Interviewer: The target is a thioesterase domain-containing protein from Methanocorpusculaceae: MHSYVEKIASVGAQANPTFQTLGIEPVSWGGGKAVLKMNVTPAIHNGSGFMQGGFYVILADEAIALAIFAELDAESGAATISETTNFFRGVNEGVIYGVAHVVRKGRRIVFAEGEVRKGSPDGELLSKTIVSYTMTKA

The starting nanobody, numbered sequentially along the chain, is: QVQLVESGGGLVRTGGSLRLSCAASGSLSRINVFKWYRQAPGLQREWIATIFSKGYTDYASSVEGRFTGSRENEETVYLYLNNLEPEDTAVYYCEVQDVKTGETYWGQGTQVTVSS

Predicted complex (target, then binder):
Amino acid sequence: MHSYVEKIASVGAQANPTFQTLGIEPVSWGGGKAVLKMNVTPAIHNGSGFMQGGFYVILADEAIALAIFAELDAESGAATISETTNFFRGVNEGVIYGVAHVVRKGRRIVFAEGEVRKGSPDGELLSKTIVSYTMTKA
Amino acid sequence: QVQLVESGGGLVRTGGSLRLSCAASGSLSRINVFKWYRQAPGLQREWIATIFSKGYTDYASSVEGRFTGSRENEETVYLYLNNLEPEDTAVYYCEVQDVKTGETYWGQGTQVTVSS
């Protein structure tokens, strides 16, 4: 079990300063998947009163990282090679979910996807993020 | 196989208190996460608390300050229900996720009824 995953299971959001800063809570992880949630508050709105696009990316990125690390051994590392996000719908309030899964885990490269969804892990799709990661150590 | 059993529900007057228990039997990994939910008649199931493996507990705003979760050991958790109101009437369920295997297990629920 990767040490980051053990810390998440032990202390929840306290494992990750970004979670604490943004009010992100871990919901589930394992089997190449992860779910996070957070509230959309006025503090993260853009100038038009909708959630600023960078926060979609942060939530998806953190969900993807947890999905990947949940499949790694304690000594393994991974680093982002590329990350691309498409935005489909705005959101200004309520609970949103970052829902991620590993698409393919090769020896050196991992491909994963993360979505941001409204209201539930199966809710209305707001954005989709696609990443590739390099494995840094076995 | 892991089986969860909730207990401690019952009938209590408004303002009263109860302690619910959730106990796992079978092969549950040492690192696990328990959650408490409730479901009132005609409503969707509501998450109310998460108890992480080292005892840190997170609460829904609807119960924060009145309900307290605690972990006795790797296989048993409690939910202390204080200052109960009729709106707290529901079947209370626990769920555990074994972090090592990724498997989740649910209990059958325990009824809590709060009379005015």

All structures and binding effects here are predictions from computer models, not measurements.

The first variant changes the nanobody's lysine 54 to arginine and valine 99 to aspartate. It and the parent, the best design so far, should bind about equally: true or false?

Designer: False; it is predicted to bind worse. In the parent, Lys54 in CDR2 makes a backbone hydrogen bond with target Ser10, and Val99 in CDR3 rests against target Met1 and Ala9. The variant has no reliable pose, but a charge may sit poorly beside those nonpolar residues.

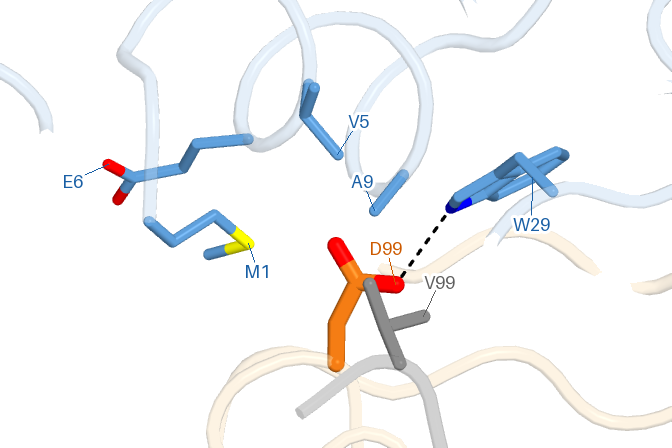
Valine 99 to aspartate near target Met1 and Ala9, with the old side chain gray, the new one orange and target residues blue. The close-ups each come from a single predicted structure, whose polar contacts are dashed; only those that persist from model to model count as bonds in the text.

Interviewer: True or false: changing lysine 35 to valine and tyrosine 56 to glutamine loosens binding.

Designer: True, in the prediction. Lys35 in CDR1 hydrogen-bonds to the backbone of target Val27, which a valine side chain cannot do. Glutamine also removes the CDR2 ring that lies against target Val11. Either loss could matter.

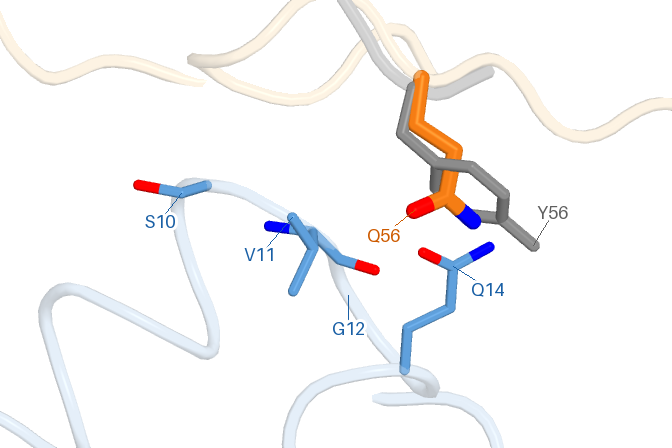
Tyrosine 56 to glutamine, overlaid on the parent's pose near target Val11 and Gln14.

Interviewer: After lysine 54 to leucine, does binding go down?

Designer: No, predicted binding stays level. Leucine keeps the contact with target Ser10, including the backbone bond, and also reaches Val11. The lysine's charge seems dispensable, but the parent stays.

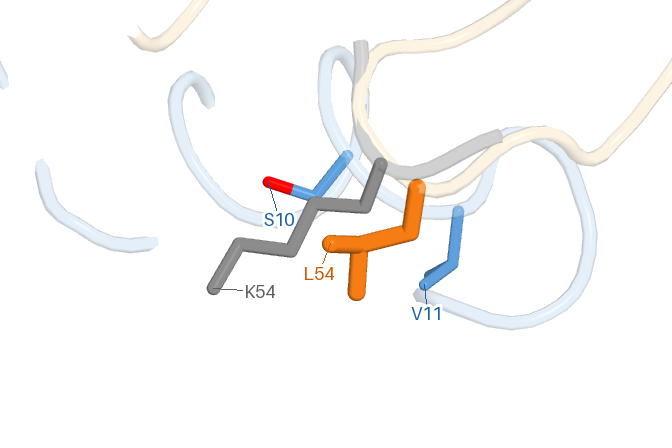
Lysine 54 to leucine beside target Ser10 and Val11.

Interviewer: Is valine 33 to phenylalanine, with lysine 35 to valine, a favourable change?

Designer: No, it is predicted to be very unfavourable. Val33 in CDR1 fits against target Ala9 and Trp29, where a large ring may lack room. The lysine's bond to the target backbone is also forfeited.

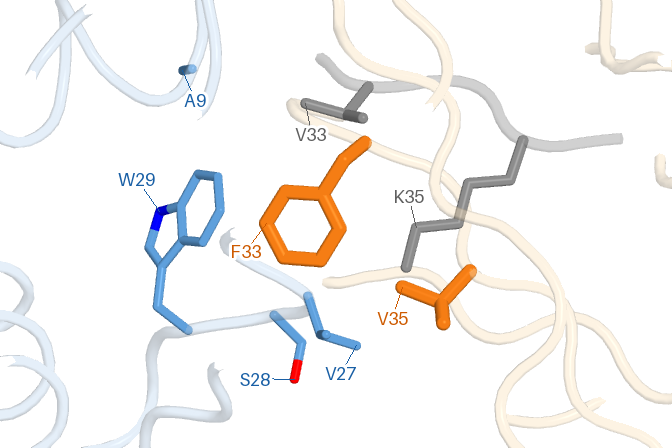
Valine 33 to phenylalanine and lysine 35 to valine near target Ala9, Val27 and Trp29.

Interviewer: Do valine 33 to glycine and serine 53 to phenylalanine make a better or a worse binder?

Designer: A far worse one, as modelled. Glycine leaves no side chain to meet target Ala9 and Trp29. Ser53 in CDR2 bonds backbone to backbone with that same alanine, and a bulky ring might obstruct so close an approach.

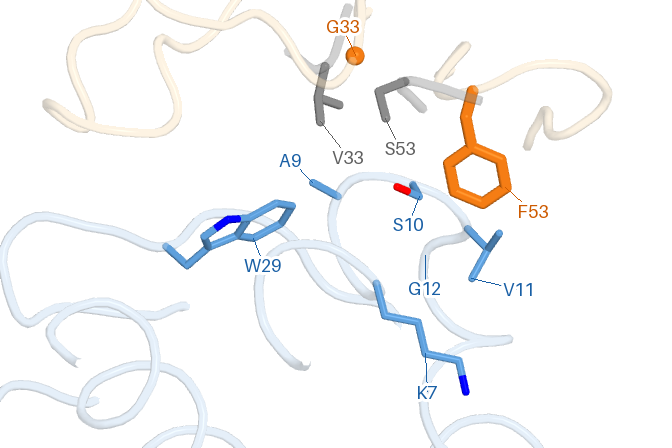
Valine 33 to glycine and serine 53 to phenylalanine, overlaid on the parent's pose near target Ala9 and Trp29.

Interviewer: Do isoleucine 31 to serine and phenylalanine 52 to isoleucine make it stickier?

Designer: No, it is expected to be much less sticky. Ile31 in CDR1 touches target Glu6, while Phe52 in CDR2 spans target Ala9, Gly12, Pro26 and Trp29, bridging a helix and a strand. Both replacements are smaller and probably cover less of that surface.

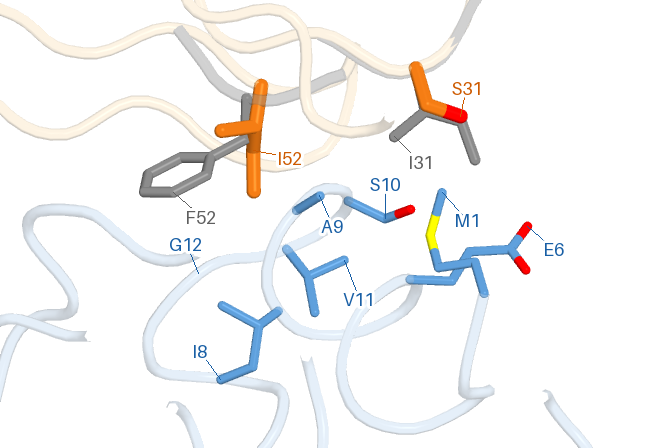
Isoleucine 31 to serine and phenylalanine 52 to isoleucine, overlaid on the parent's pose near target Glu6, Ala9 and Gly12.

Interviewer: With valine 33 to alanine and glutamine 97 to phenylalanine, variant and parent bind about equally. True or false?

Designer: False; predicted binding is far worse. Gln97 in CDR3 hydrogen-bonds to the backbone of target Trp29, and phenylalanine has no polar group to take over. Alanine may also fall short of the contacts Val33 makes.

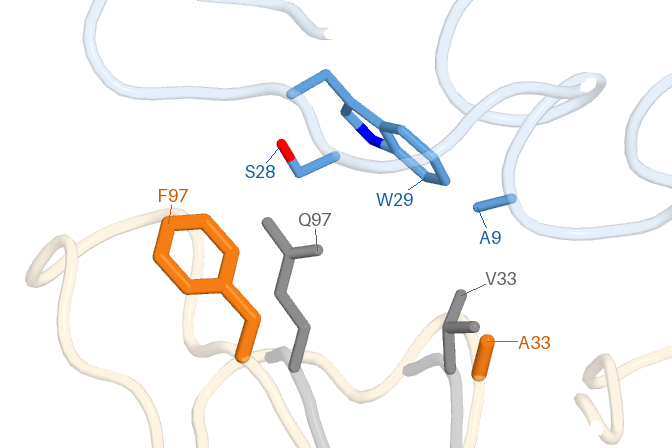
Valine 33 to alanine and glutamine 97 to phenylalanine, overlaid on the parent's pose near target Ala9, Ser28 and Trp29.

Interviewer: True or false: phenylalanine 52 to arginine, with tyrosine 56 to phenylalanine, binds less tightly.

Designer: True, much less tightly by prediction. Arginine brings a flexible, charged chain to the largely nonpolar patch that Phe52 covers, while position 56 loses only a hydroxyl. I suspect the arginine, though this pair cannot establish that.

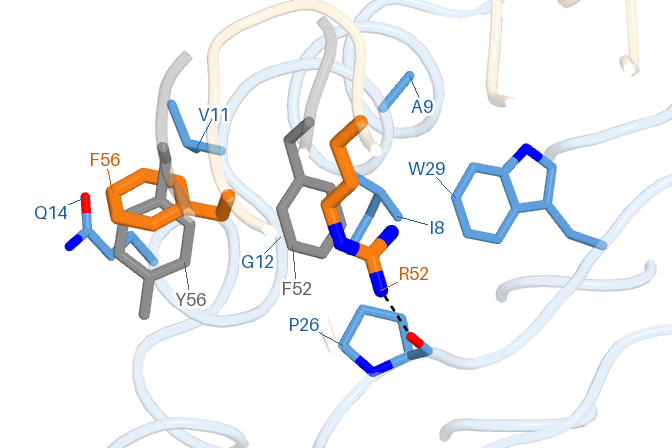
Phenylalanine 52 to arginine and tyrosine 56 to phenylalanine near target Ala9, Val11, Pro26 and Trp29.

Interviewer: Does binding drop after valine 33 to leucine and valine 99 to glutamate?

Designer: Yes, computed binding drops. Both valines touch target Ala9. Leucine stays hydrophobic but may be too long, and glutamate puts a charge where valine meets target Met1.

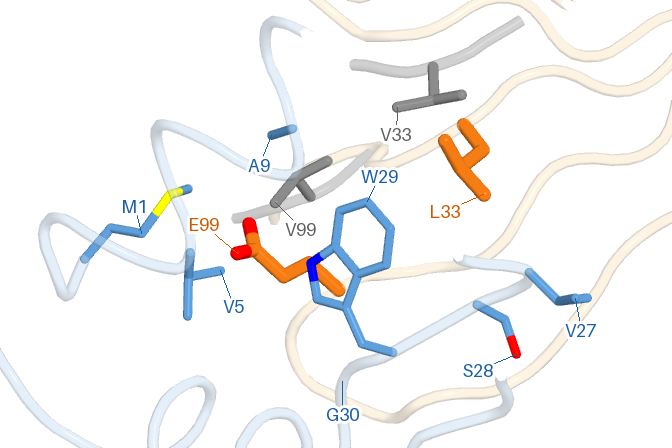
Valine 33 to leucine and valine 99 to glutamate near target Met1, Ala9 and Trp29.

Interviewer: Is aspartate 58 to leucine favourable?

Designer: It is predicted to be neutral. Asp58 in CDR2 sits near the like charge of target Glu25. Leucine removes that pairing and touches target Glu25, Val27 and Lys37, while the nanobody's Val99 picks up target Glu6. These apparent gains bring no clear benefit, so the parent stays.

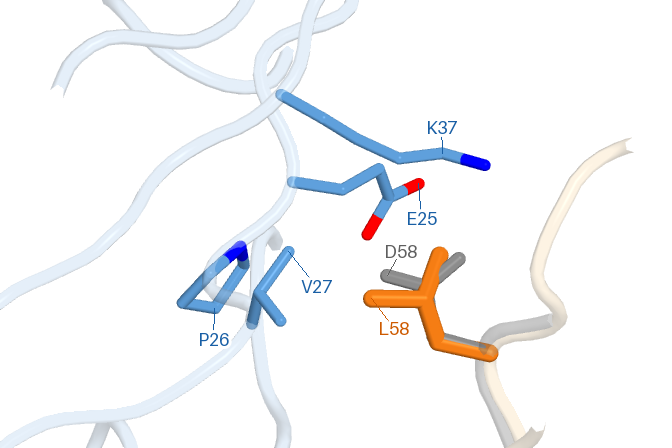
Aspartate 58 to leucine near target Glu25, Val27 and Lys37, with the parent overlaid on the new pose.

Interviewer: Does valine 99 to arginine alone give a better or a worse binder?

Designer: A worse one, the model says, with no dependable pose. Together with the aspartate and glutamate variants, this suggests that target Met1 and Ala9 prefer a nonpolar neighbour to either charge.

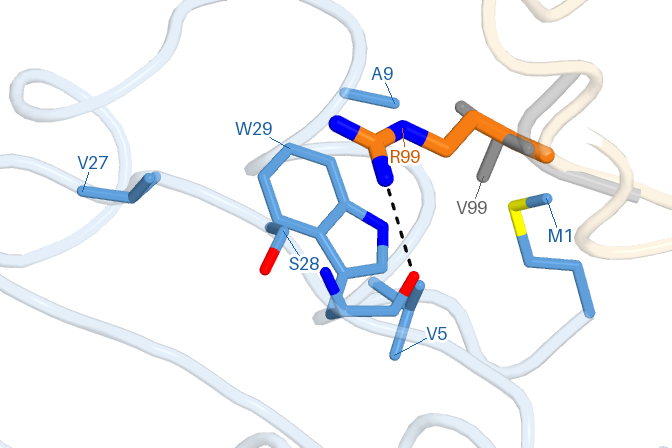
Valine 99 to arginine near target Met1, Ala9 and Trp29.

Interviewer: Is it stickier with tyrosine 56 to phenylalanine and aspartate 58 to tyrosine?

Designer: No, less sticky in the prediction. Phenylalanine could still cover target Val11, and leucine has already replaced Asp58 harmlessly. The missing hydroxyl or the new bulk near target Glu25 may be responsible, but the contacts don't settle it.

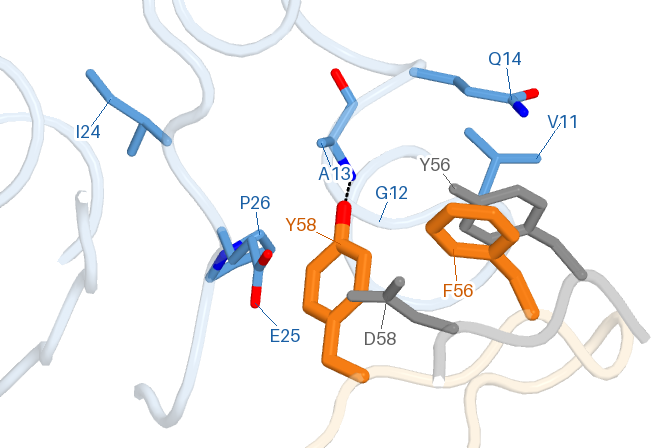
Tyrosine 56 to phenylalanine and aspartate 58 to tyrosine near target Val11, Gln14 and Glu25.

Interviewer: Phenylalanine 52 to isoleucine, with valine 99 to alanine, leaves binding about equal. True or false?

Designer: False; it is predicted to be far worse. Both substitutions trim side chains that meet target Ala9. Every variant lacking a ring at 52 has fared badly, although each carries a second substitution.

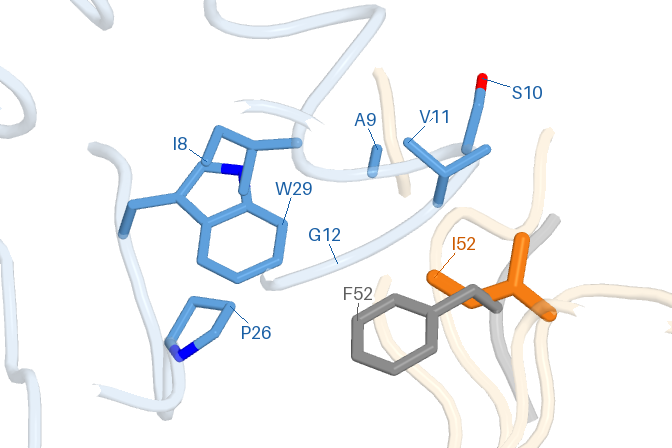
Phenylalanine 52 to isoleucine, overlaid on the parent's pose near target Ala9, Gly12, Pro26 and Trp29.

Interviewer: True or false: phenylalanine 52 to tyrosine, with serine 53 to threonine, binds less tightly.

Designer: False; it is predicted to bind far more tightly, and becomes the parent. The pose shifts. Tyr52 leaves target Pro26 and Trp29 and lies along Ala9, Ser10 and Gly12. Thr53 keeps the backbone bond to target Ala9, adds a side-chain bond to that backbone, and nestles against the residue.

Elsewhere, Tyr56 gains a hydrogen bond to target Gln14, and Gln97 touches target Ser28. Ile31 loses target Glu6, Val33 loses target Ala9, and Lys54 gives up its bond to target Ser10. A closer grip on the helix may outweigh those losses, but neither substitution can be credited alone.

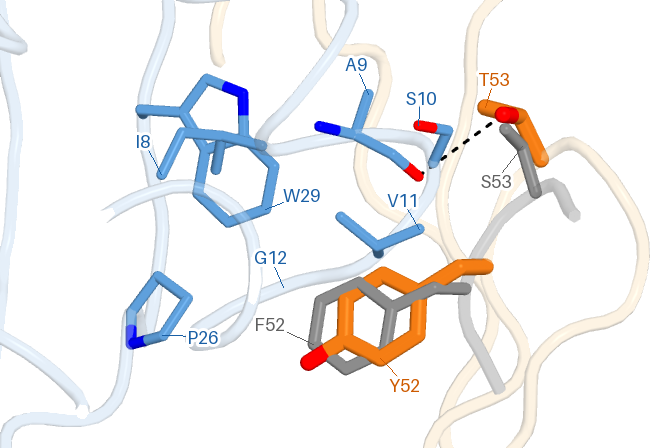
Phenylalanine 52 to tyrosine and serine 53 to threonine near target Ala9, Ser10 and Gly12.

Interviewer: From this parent, does binding go down with lysine 35 to valine and glutamine 97 to valine?

Designer: Yes, predicted binding falls sharply. These side chains hydrogen-bond to the target's strand backbone at Val27 and Trp29, respectively. Valines can make neither bond, which probably leaves the strand unanchored.

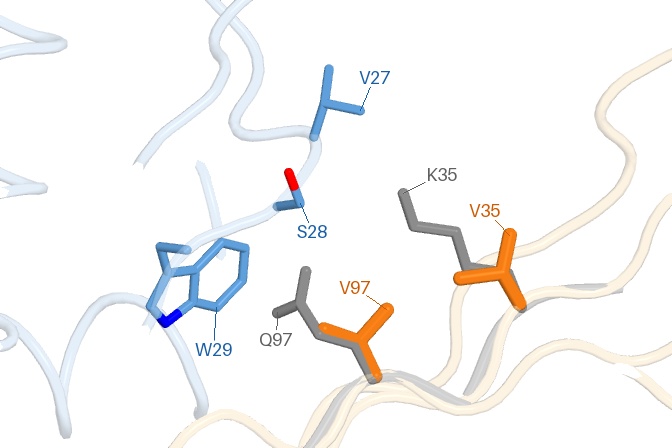
Lysine 35 to valine and glutamine 97 to valine, overlaid on the parent's pose near target Val27, Ser28 and Trp29.

Interviewer: Is threonine 104 to serine favourable?

Designer: Yes, it is predicted to be favourable, and it is kept. This CDR3 position has no consistent target contact before or after, so the contacts don't explain the gain.

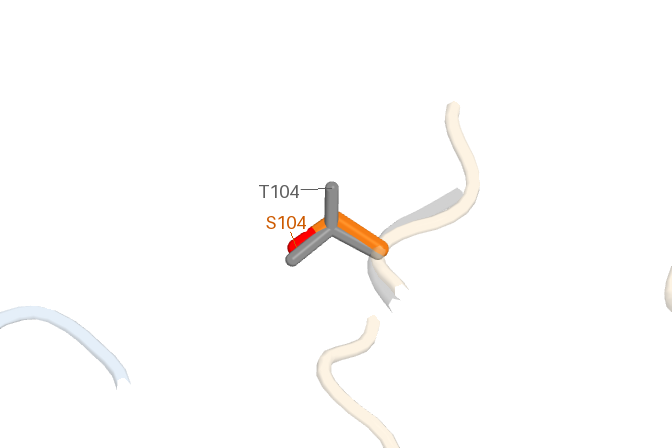
Threonine 104 to serine, with no target residue close enough to be drawn.

Interviewer: Which design comes out best?

Designer: The one carrying Tyr52, Thr53 and Ser104: QVQLVESGGGLVRTGGSLRLSCAASGSLSRINVFKWYRQAPGLQREWIATIYTKGYTDYASSVEGRFTGSRENEETVYLYLNNLEPEDTAVYYCEVQDVKTGESYWGQGTQVTVSS

It is predicted to bind far better than the start, with moderate confidence in the interface.

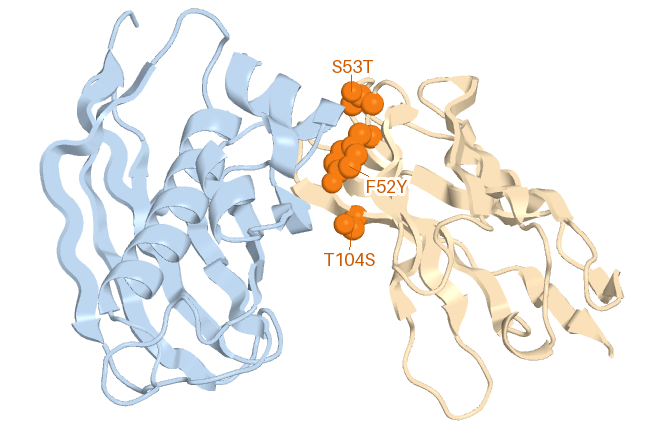
The final complex, with the target pale blue, the nanobody pale orange and the substituted side chains as orange spheres.

Interviewer: What does this target want from a binder?

Designer: Along the target's helix, the predictions favour an aromatic ring at nanobody position 52 and a small hydroxyl side chain at 53, best as tyrosine with threonine around target Ala9. Tyr56 covers target Val11 and bonds to Gln14.

Along the strand, they favour long hydrogen-bond donors, Lys35 and Gln97, which both reach the backbone of target Val27 in the final model. Compact hydrophobic side chains complete the fit: Val33 on target Trp29, Ile31 on target Met1, and Val99 on both. Lys100 adds a backbone bond to target Gly31. Serine is preferred at 104, and 54 and 58 each tolerate leucine in the starting design.

The predictions argue against charge at 99, resizing Val33, losing the ring at 52, bulk at 53, and nonpolar replacements at 35 and 97. Only arginine at 99 is faulted on its own; the other warnings rest on paired substitutions.